Designing a nanobody against an Aquirufa RlpA family protein

A methionine sits on a helix of the septal ring lytic transglycosylase RlpA family protein from Aquirufa, offering a flexible, oily side chain to a binder. The starting nanobody meets it with both CDR2 and CDR3, and also reaches a nearby strand.

Target sequence: MRILFFLFFSFSVCAQVQKGQASFYSNRLKGHRTSSGEKYNPAKFTAAHRKLPFNTWVEVYMPKTKKTTFVRIIDRGPHSRKRIIDVSRAAAKDLGLIPYGFSMVHIKPVTEKSRIDSLNAMESAEIYEFEPKSATSDSLSRNPQ

Starting nanobody: QVQLQESGGGLVQAGGSLRLSCTTSGFTSNFYGMSWFRQAPGEEREFVGAIYAGNGVTDYADSVKGRFTISRDNAKNTFYLQMNSLKTEDTAVYYCARSLGVFPRTNAAVWGQGTQVTVSS

Backbone model:
């Protein structure tokens, strides 16, 4: 009975939920290439994790703020064993993490395909909306369109 | 002082359509998106769908995908749930919710009072 409880409990906890400290990327890293080859964009919802496959979506819950965000793994780290994840600035802002610098989080990979598809659609639409429709001023764009 | 007000609930025959509205009033300094949930008697509140702030991307529960559509009217601070091909299983109290985070499916925090939808056979 004890061995059976240990096996079930250990697999469930190790496979689904990790608890540990989170922090966020320095502003100095904007545009630097991450371990996946993708450049760090602080406006995207991305993160570093030591082991999770690249492009895994991860649910991040911060108990102190009771907020949940989602991040896509694009990088390796953090190198300090005190932390389990470093999130992008956009994700840190959404969590309310920025004023604390670091805080405890619970993380869990997103595995349901329909939820992954929705997260990918959100990210693609944000990228599209940030493409170079930089605010064209009406006063500067008097040419016929 | 921020309030959400649902309207448009009622009795409708199976196969019919209904449009719910969710209008916000008061100060809305931290708008991130909106979601719809429903609750049948004796059941837990169930996610129906959500719309992201800004880009308007939508997310739906599998049980309503293709039948329900969420939209918004920015000028009126109003969100809609268009319900088509209604089934008796869609009978529930429908709640709109305002998200306090970027991901409205998991951050629903400010709730309306609900509106009853009853689908008769």
């Amino acid at each position: 009975m004890r061995i059976l409880f240990f096996l079930f409990f250990s697999f469930s906890v190790c496979a689904q939920v990790q608890k540990g400290q989170a922090s966020f990327y320095s502003n100095r890293l904007k545009g630097h290439r991450t371990s996946s080859g993708e450049k760090y964009n602080p406006a995207k919802f991305t993160a570093a994790h030591r082991k999770l496959p690249f492009n895994t979506w991860v649910e991040v819950y911060m108990p102190k703020t009771k907020k949940t965000t989602f991040v896509r793994i694009i990088d390796r780290g953090p190198h300090s064993r005190k932390r389990i994840i470093d999130v992008s600035r956009a994700a840190a802002k959404d969590l309310g993490l920025i004023p604390y610098g670091f805080s405890m989080v619970h993380i869990k990979p997103v595995t349901e395909k329909s939820r992954i598809d929705s997260l990918n659609a959100m990210e693609s639409a944000e990228i599209y909306e940030f493409e170079p429709k930089s605010a064209t001023s009406d006063s500067l764009s008097r040419n016929p369109q | 002082q921020v309030q959400l007000q649902e309207s448009g609930g009622g009795l409708v025959q199976a196969g019919g359509s209904l449009r719910l509205s969710c209008t916000t009033s008061g100060f809305t300094s931290n708008f991130y998106g909106m979601s719809w949930f429903r609750q049948a008697p004796g059941e837990e509140r169930e996610f129906v769908g959500a719309i992201y702030a800004g880009n308007g991307v939508t997310d739906y529960a599998d049980s309503v995908k293709g039948r329900f559509t969420i939209s918004r009217d920015n000028a009126k601070n109003t969100f809609y749930l268009q319900m088509n091909s209604l089934k008796t299983e869609d009978t529930a109290v429908y709640y709109c919710a305002r998200s306090l985070g970027v991901f409205p499916r998991t951050n629903a925090a400010v709730w309306g009072q609900g509106t009853q939808v009853t689908v008769s056979s």

Structures and outcomes here are computed, not measured, with each effect reflecting how a predicted interface is rated. Residues are numbered sequentially along each chain, not by an antibody scheme. Every mutation is in the nanobody, and each variant is compared with its parent, the best design so far.

1. Asp59His replaces a CDR2 aspartate that rests against the target's Ser118 and hydrogen bonds to it. The variant is a far poorer predicted binder, with no reliable placement on the target. A compact carboxylate probably meets the serine in a way that a bulkier, mostly neutral ring cannot.

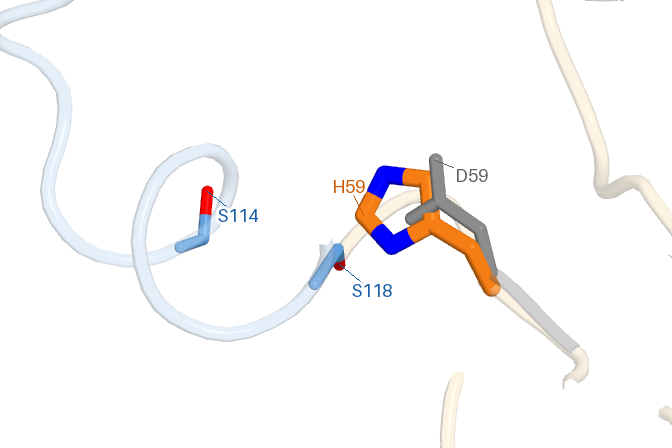
Asp59His on the parent's pose, with the old side chain gray, the new one orange, and target residues Ser114 and Ser118 blue. These views use one predicted model apiece and draw its polar contacts as dashes; the description keeps to bonds found in a majority of the models.

2. Val57Lys and Phe103Leu come together. Val57 in CDR2 touches the target's Ala121 and Met122, while Phe103 in CDR3 nestles among its Phe45, Thr69, Phe70, Leu119 and Met122. The modelled interaction gets much weaker, and no clear pose emerges. Either a charge beside nonpolar residues or the loss of the ring could be responsible.

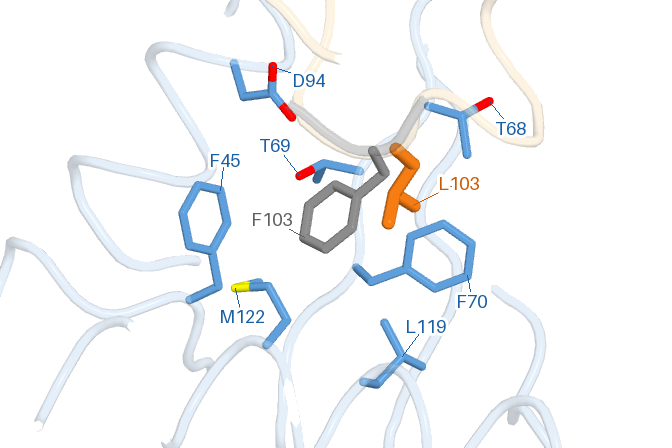
Phe103Leu on the parent's pose, among target residues Phe45, Phe70, Leu119 and Met122.

3. Val102Gly and Phe103Pro change that same ring and its neighbor, which touches the target's Phe45 and Asp94 and hydrogen bonds to Asp94 through its backbone. Predicted binding is far poorer, leaving the nanobody's position uncertain. Together the mutations remove hydrophobic surface, and they may also reshape CDR3.

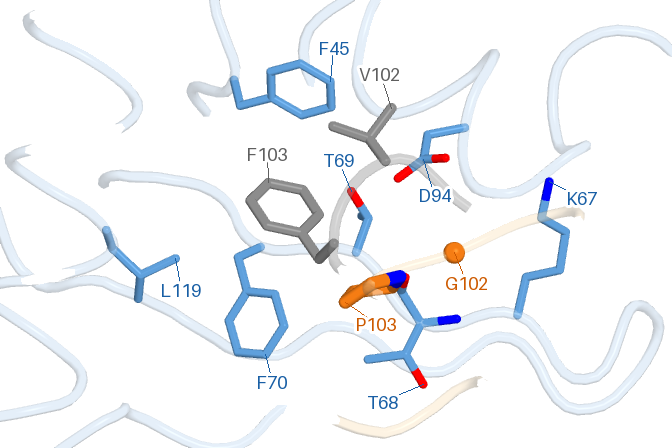
Val102Gly and Phe103Pro on the parent's pose, near target residues Phe45, Phe70 and Asp94.

4. Tyr52Val shortens a CDR2 side chain that lies against the target's Met122. The result is a much weaker modelled interaction, without a dependable pose. Aromatic rings pair well with methionine, and valine is probably too short to stand in.

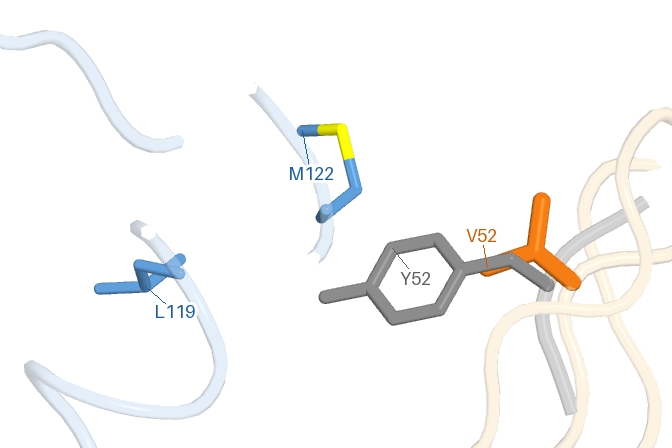
Tyr52Val on the parent's pose, beside target residues Leu119 and Met122.

5. Gly54Tyr adds a ring at a CDR2 position with no consistent target contact, and Val102Ile enlarges the residue beside the target's Phe45 and Asp94. This variant is a poorer predicted binder. Tyr54 reaches the target's Met122 and Ile127, Ile102 keeps the valine's contacts, and the nanobody shifts. Those contacts do not explain the loss.

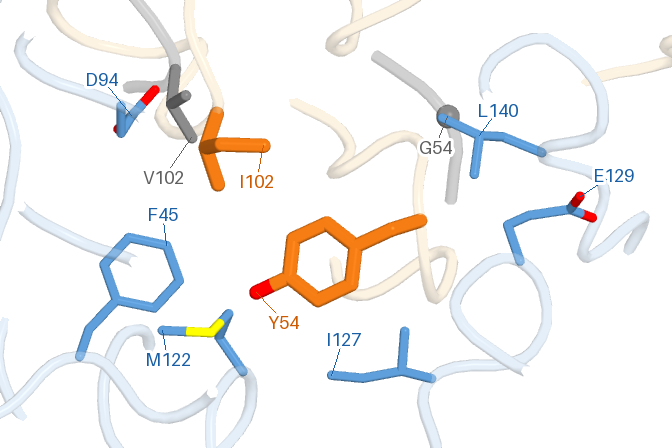
Gly54Tyr and Val102Ile with target residues Phe45, Asp94, Met122 and Ile127.

6. Leu100Asp alters a CDR3 residue whose backbone hydrogen bonds to the target's Lys67. The modelled interaction gets stronger, and this variant becomes the parent. Asp100 keeps the bond and also lies against Lys67, where a negative charge plausibly suits the lysine, although no salt bridge appears. As the pose adjusts, the nanobody's Tyr52 and Val57 pick up the target's Ile127, while Asn55 and Val57 lose their packing against its Ala125 and Met122, respectively.

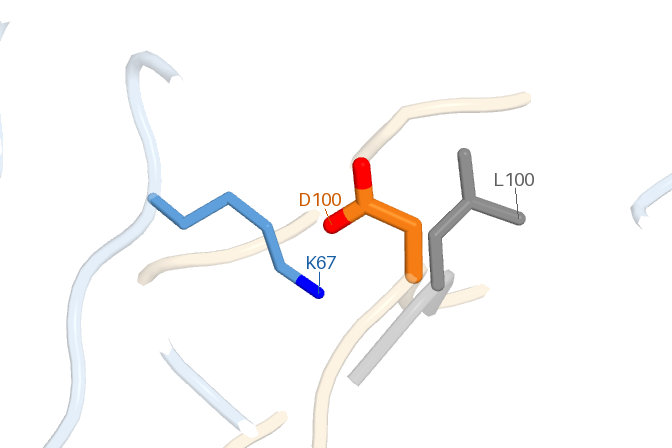
Leu100Asp beside the target's Lys67, with the earlier nanobody laid onto the variant's pose.

7. Phe27Leu changes a CDR1 residue that has no lasting contact with the target. Predicted binding is about the same, so the parent stays. The pose moves, but Leu27 finds no partner either, suggesting that this position lies outside the working interface.

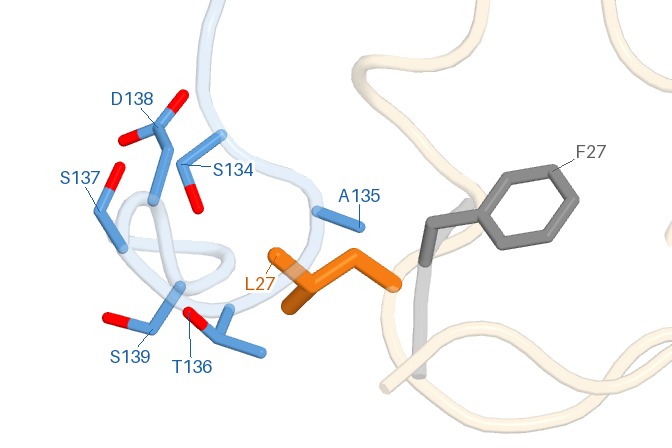
Phe27Leu with the target stretch from Ser134 to Ser139.

8. Phe103Thr removes the ring from the target's hydrophobic patch around Phe45 and Phe70, and Arg105Asp reverses a CDR3 charge that lies against the target's similarly positive Arg115. The modelled interaction weakens sharply, and no trustworthy pose remains. The charge reversal looks sensible on paper, but any benefit may be swamped by losing the ring.

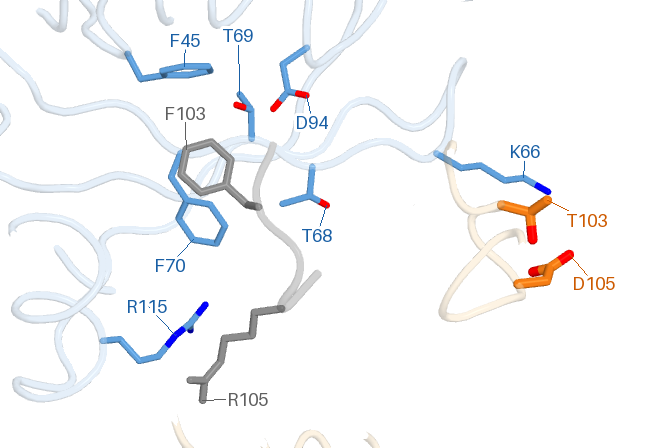
Phe103Thr and Arg105Asp on the parent's pose, with target residues Phe45, Phe70 and Arg115.

9. Gly101Tyr and Val102Asn alter adjacent CDR3 residues. The glycine only grazes the target's Lys67 and Asp94, while the valine in this parent touches its Phe45, Asp94 and Glu129. The pair makes a far poorer predicted binder that cannot be placed reliably. Tyrosine may crowd the loop, or polar asparagine may be a bad match for the target's Phe45.

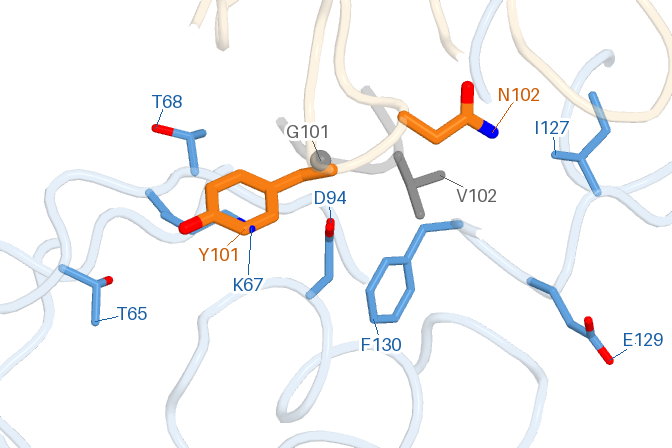
Gly101Tyr and Val102Asn on the parent's pose, near target residues Lys67, Asp94 and Glu129.

10. Tyr32Ile changes a CDR1 residue that brushes the target's Glu131 and Ala135, and Tyr52Leu replaces the ring against its Met122 and Ile127. The modelled interaction becomes much weaker, with no settled pose. This echoes Tyr52Val and suggests that aliphatic side chains serve poorly at position 52, though Tyr32Ile may contribute.

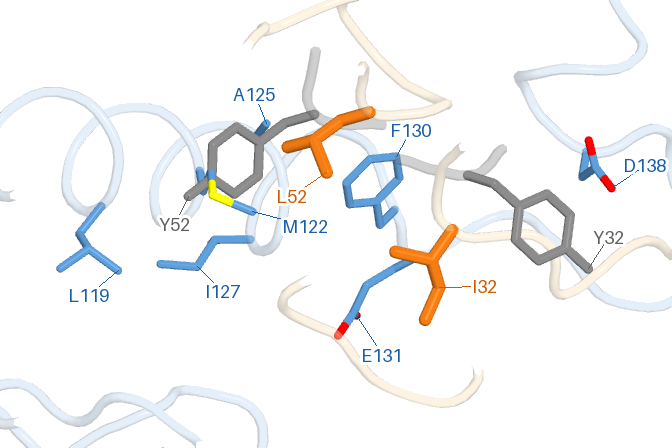
Tyr32Ile and Tyr52Leu with target residues Met122, Ile127 and Glu131.

11. Tyr32Asn replaces the same lightly engaged tyrosine, while Phe103Trp enlarges the ring in the target's hydrophobic patch. Predicted binding is poorer. In a shifted pose, Trp103 keeps the old contacts, adds the target's Trp57 and Ile127, and hydrogen bonds to its Thr69. Among other gains, Asn32 touches the target's Phe130 and Asp100 forms a salt bridge with its Lys67. The contacts leave the decline unexplained, a reminder that a busier interface need not be a better one.

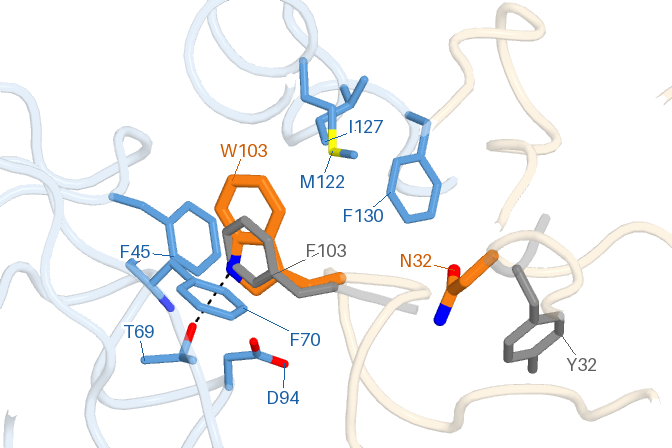
Tyr32Asn and Phe103Trp with target residues Phe45, Thr69, Phe70, Ile127 and Phe130.

12. Phe103Ile changes only the residue lying among the target's Phe45, Thr69, Phe70, Leu119 and Met122. The variant is a much poorer predicted binder and lacks a convincing pose. Hydrophobicity alone seems insufficient here, and the patch probably needs the reach and flat face of a ring.

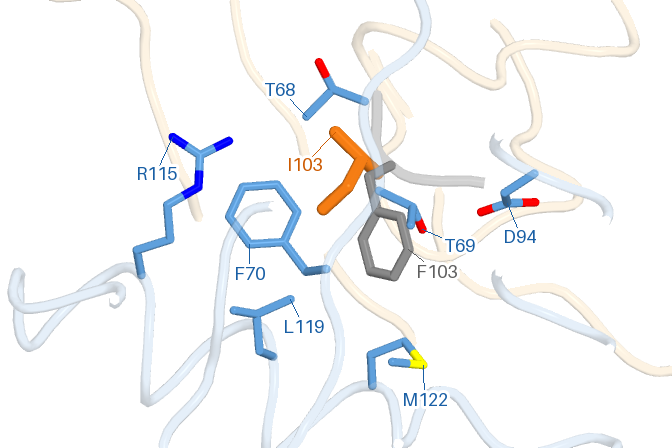
Phe103Ile among target residues Thr69, Phe70, Leu119 and Met122.

13. Phe27Val puts a small branched residue at the CDR1 position that has no regular target partner. The modelled interaction is essentially unchanged, and the parent is kept. As with leucine, the pose shifts without a stable contact forming there, so side chain size appears to matter little.

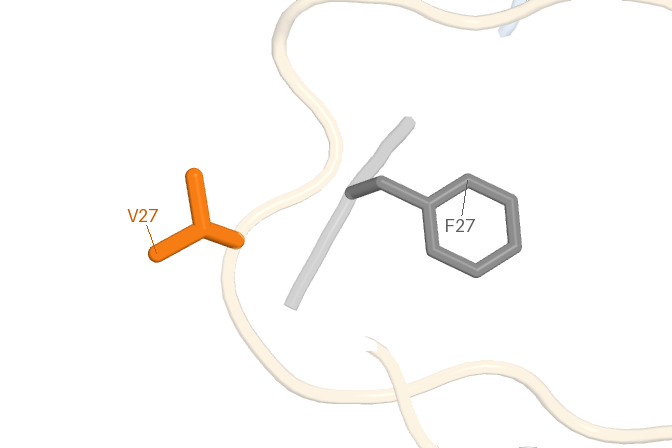
Phe27Val, with the parent laid onto the variant's pose and no target residue close enough to draw.

14. Arg105Ile replaces the arginine against the target's Arg115, and Asn107Ser shortens a CDR3 residue that hydrogen bonds to the backbone of the target's Thr68. Predicted binding falls steeply. The nanobody adopts a different pose, with Ile105 against the target's Phe70 and Arg115 and Ser107 making no persistent contact. The lost bond to the strand may matter, but both variants that replace Arg105 fare badly, so the arginine could be useful too.

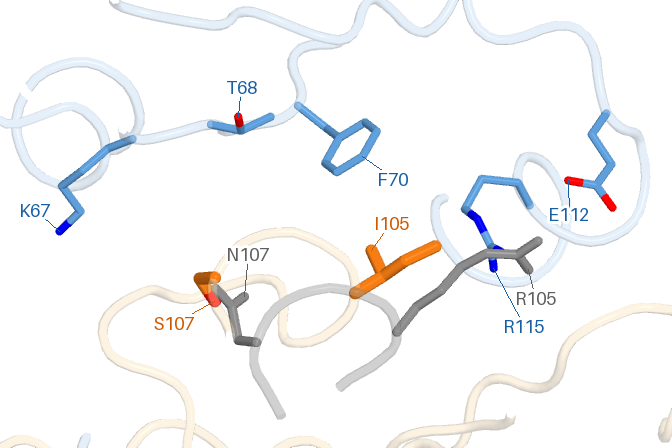
Arg105Ile and Asn107Ser with target residues Thr68, Phe70 and Arg115.

15. Phe31Ile and Asn55His span CDR1 and CDR2. In the parent, Phe31 touches the target's Pro132, while Asn55 touches its Ile127 and hydrogen bonds to its Ala125 backbone. The variant is a better predicted binder, and both mutations join Leu100Asp in the new parent. Ile31 has no regular contact, but His55 lies against the target's Met122 and Ala125, hydrogen bonds to its Glu126, and makes a backbone hydrogen bond to its Glu129. The pose shifts, and Tyr52 and Val57 leave the target's Ile127. A ring that both packs and hydrogen bonds plausibly suits this partly oily, partly acidic surface, though neither mutation is tested alone.

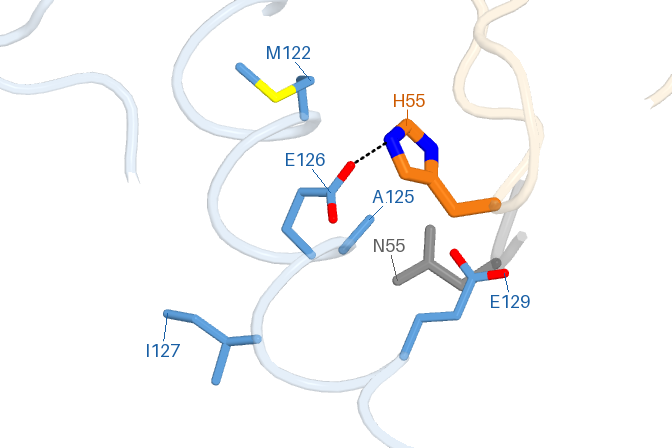
Asn55His with target residues Met122, Ala125, Glu126, Ile127 and Glu129.

16. Phe103Ile is now made in the new parent, where the ring occupies the same hydrophobic patch on the target. Once more the modelled interaction is far weaker and the pose is unresolved. The changes in the other loops apparently cannot make up for the missing ring.

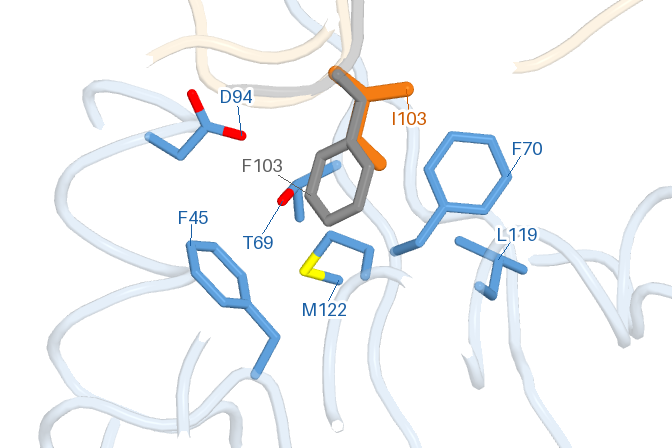
Phe103Ile on the parent's pose, among target residues Phe45, Phe70, Leu119 and Met122.

17. His55Lys replaces the histidine that meets the target's Met122, Ala125, Glu126 and Glu129, and Asp59Leu replaces the partner of its Ser118. This is a much poorer predicted binder, with no secure placement. Lysine might suit the glutamates but lacks histidine's shape, and leucine's side chain cannot hydrogen bond. Given the Asp59His result, losing the aspartate could be enough.

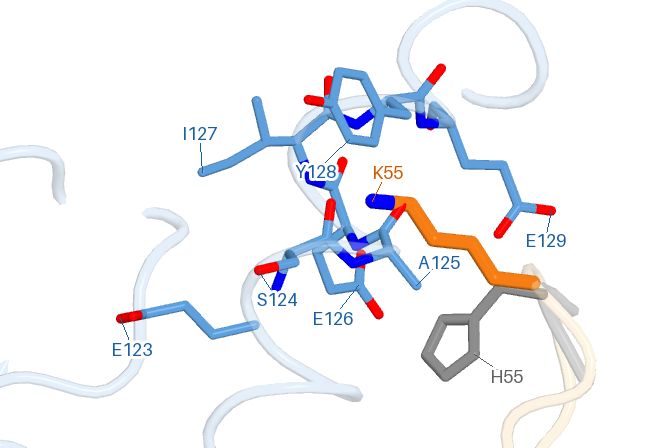
His55Lys on the parent's pose, near target residues Ala125, Glu126 and Glu129.

18. Val102Lys and Phe103Leu change the CDR3 pair that covers the target's Asp94 and the patch around its Phe45. The modelled interaction weakens greatly, and the complex has no well-defined arrangement. Lysine could in principle pair with the aspartate, but that probably cannot offset disturbed hydrophobic packing.

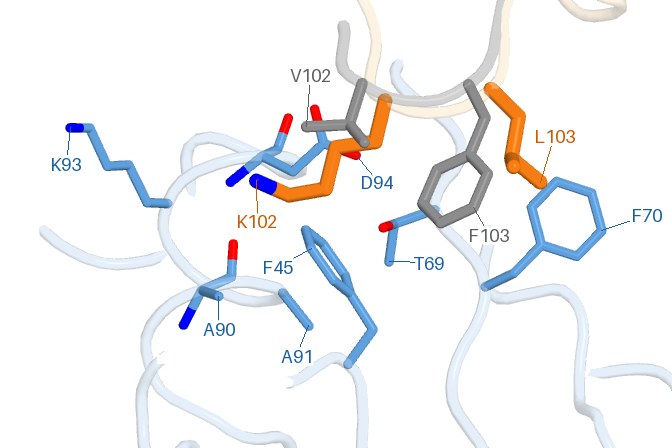
Val102Lys and Phe103Leu on the parent's pose, near target residues Phe45, Phe70, Lys93 and Asp94.

The best design overall is variant 15, which carries Phe31Ile, Asn55His and Leu100Asp. It is a far better predicted binder than the starting nanobody, and its interface is modelled with confidence.

Final nanobody: QVQLQESGGGLVQAGGSLRLSCTTSGFTSNIYGMSWFRQAPGEEREFVGAIYAGHGVTDYADSVKGRFTISRDNAKNTFYLQMNSLKTEDTAVYYCARSDGVFPRTNAAVWGQGTQVTVSS

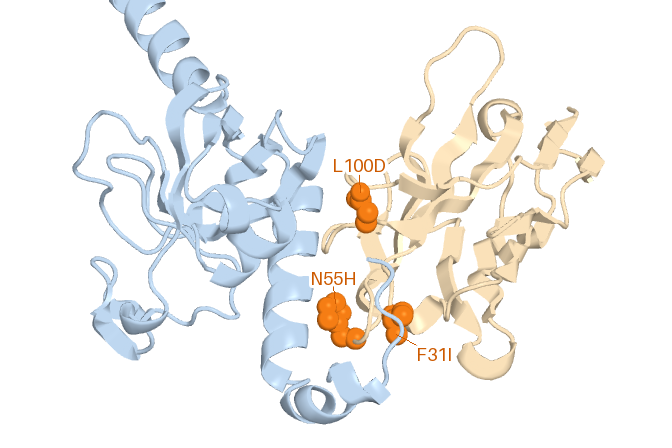
The final complex, with the target pale blue, the nanobody pale orange, and side chains that differ from the start as orange spheres.

The predictions favor a binder that sets Phe103 among the target's Phe45, Thr69, Phe70, Leu119 and Met122, with a compact hydrophobic Val102 beside its Phe45 and Asp94. Along the target's strand, they favor an aspartate at binder position 100, next to Lys67. The best design also keeps Thr106 against the target's Thr68 and Phe70, and Asn107 bonded to that strand's backbone.

On the helical side, the predictions favor an aromatic Tyr52 against the target's Met122 and a small hydrogen bond acceptor, Asp59, at its Ser118. Nonpolar Val57 covers the target's Ala121 and Met122, and framework Asp62 hydrogen bonds to its Ser114. His55 appears to suit the surface around the target's Glu126, although its benefit is seen only alongside Phe31Ile.

The clearest things to avoid are aliphatic replacements for the binder's Phe103 or Tyr52 and the loss of Asp59. Paired mutations also caution against extra bulk at positions 54 and 101 to 103, and against assuming that Arg105 must go because it sits near a like charge. Position 27 accepts smaller hydrophobic residues, but offers no predicted gain from them.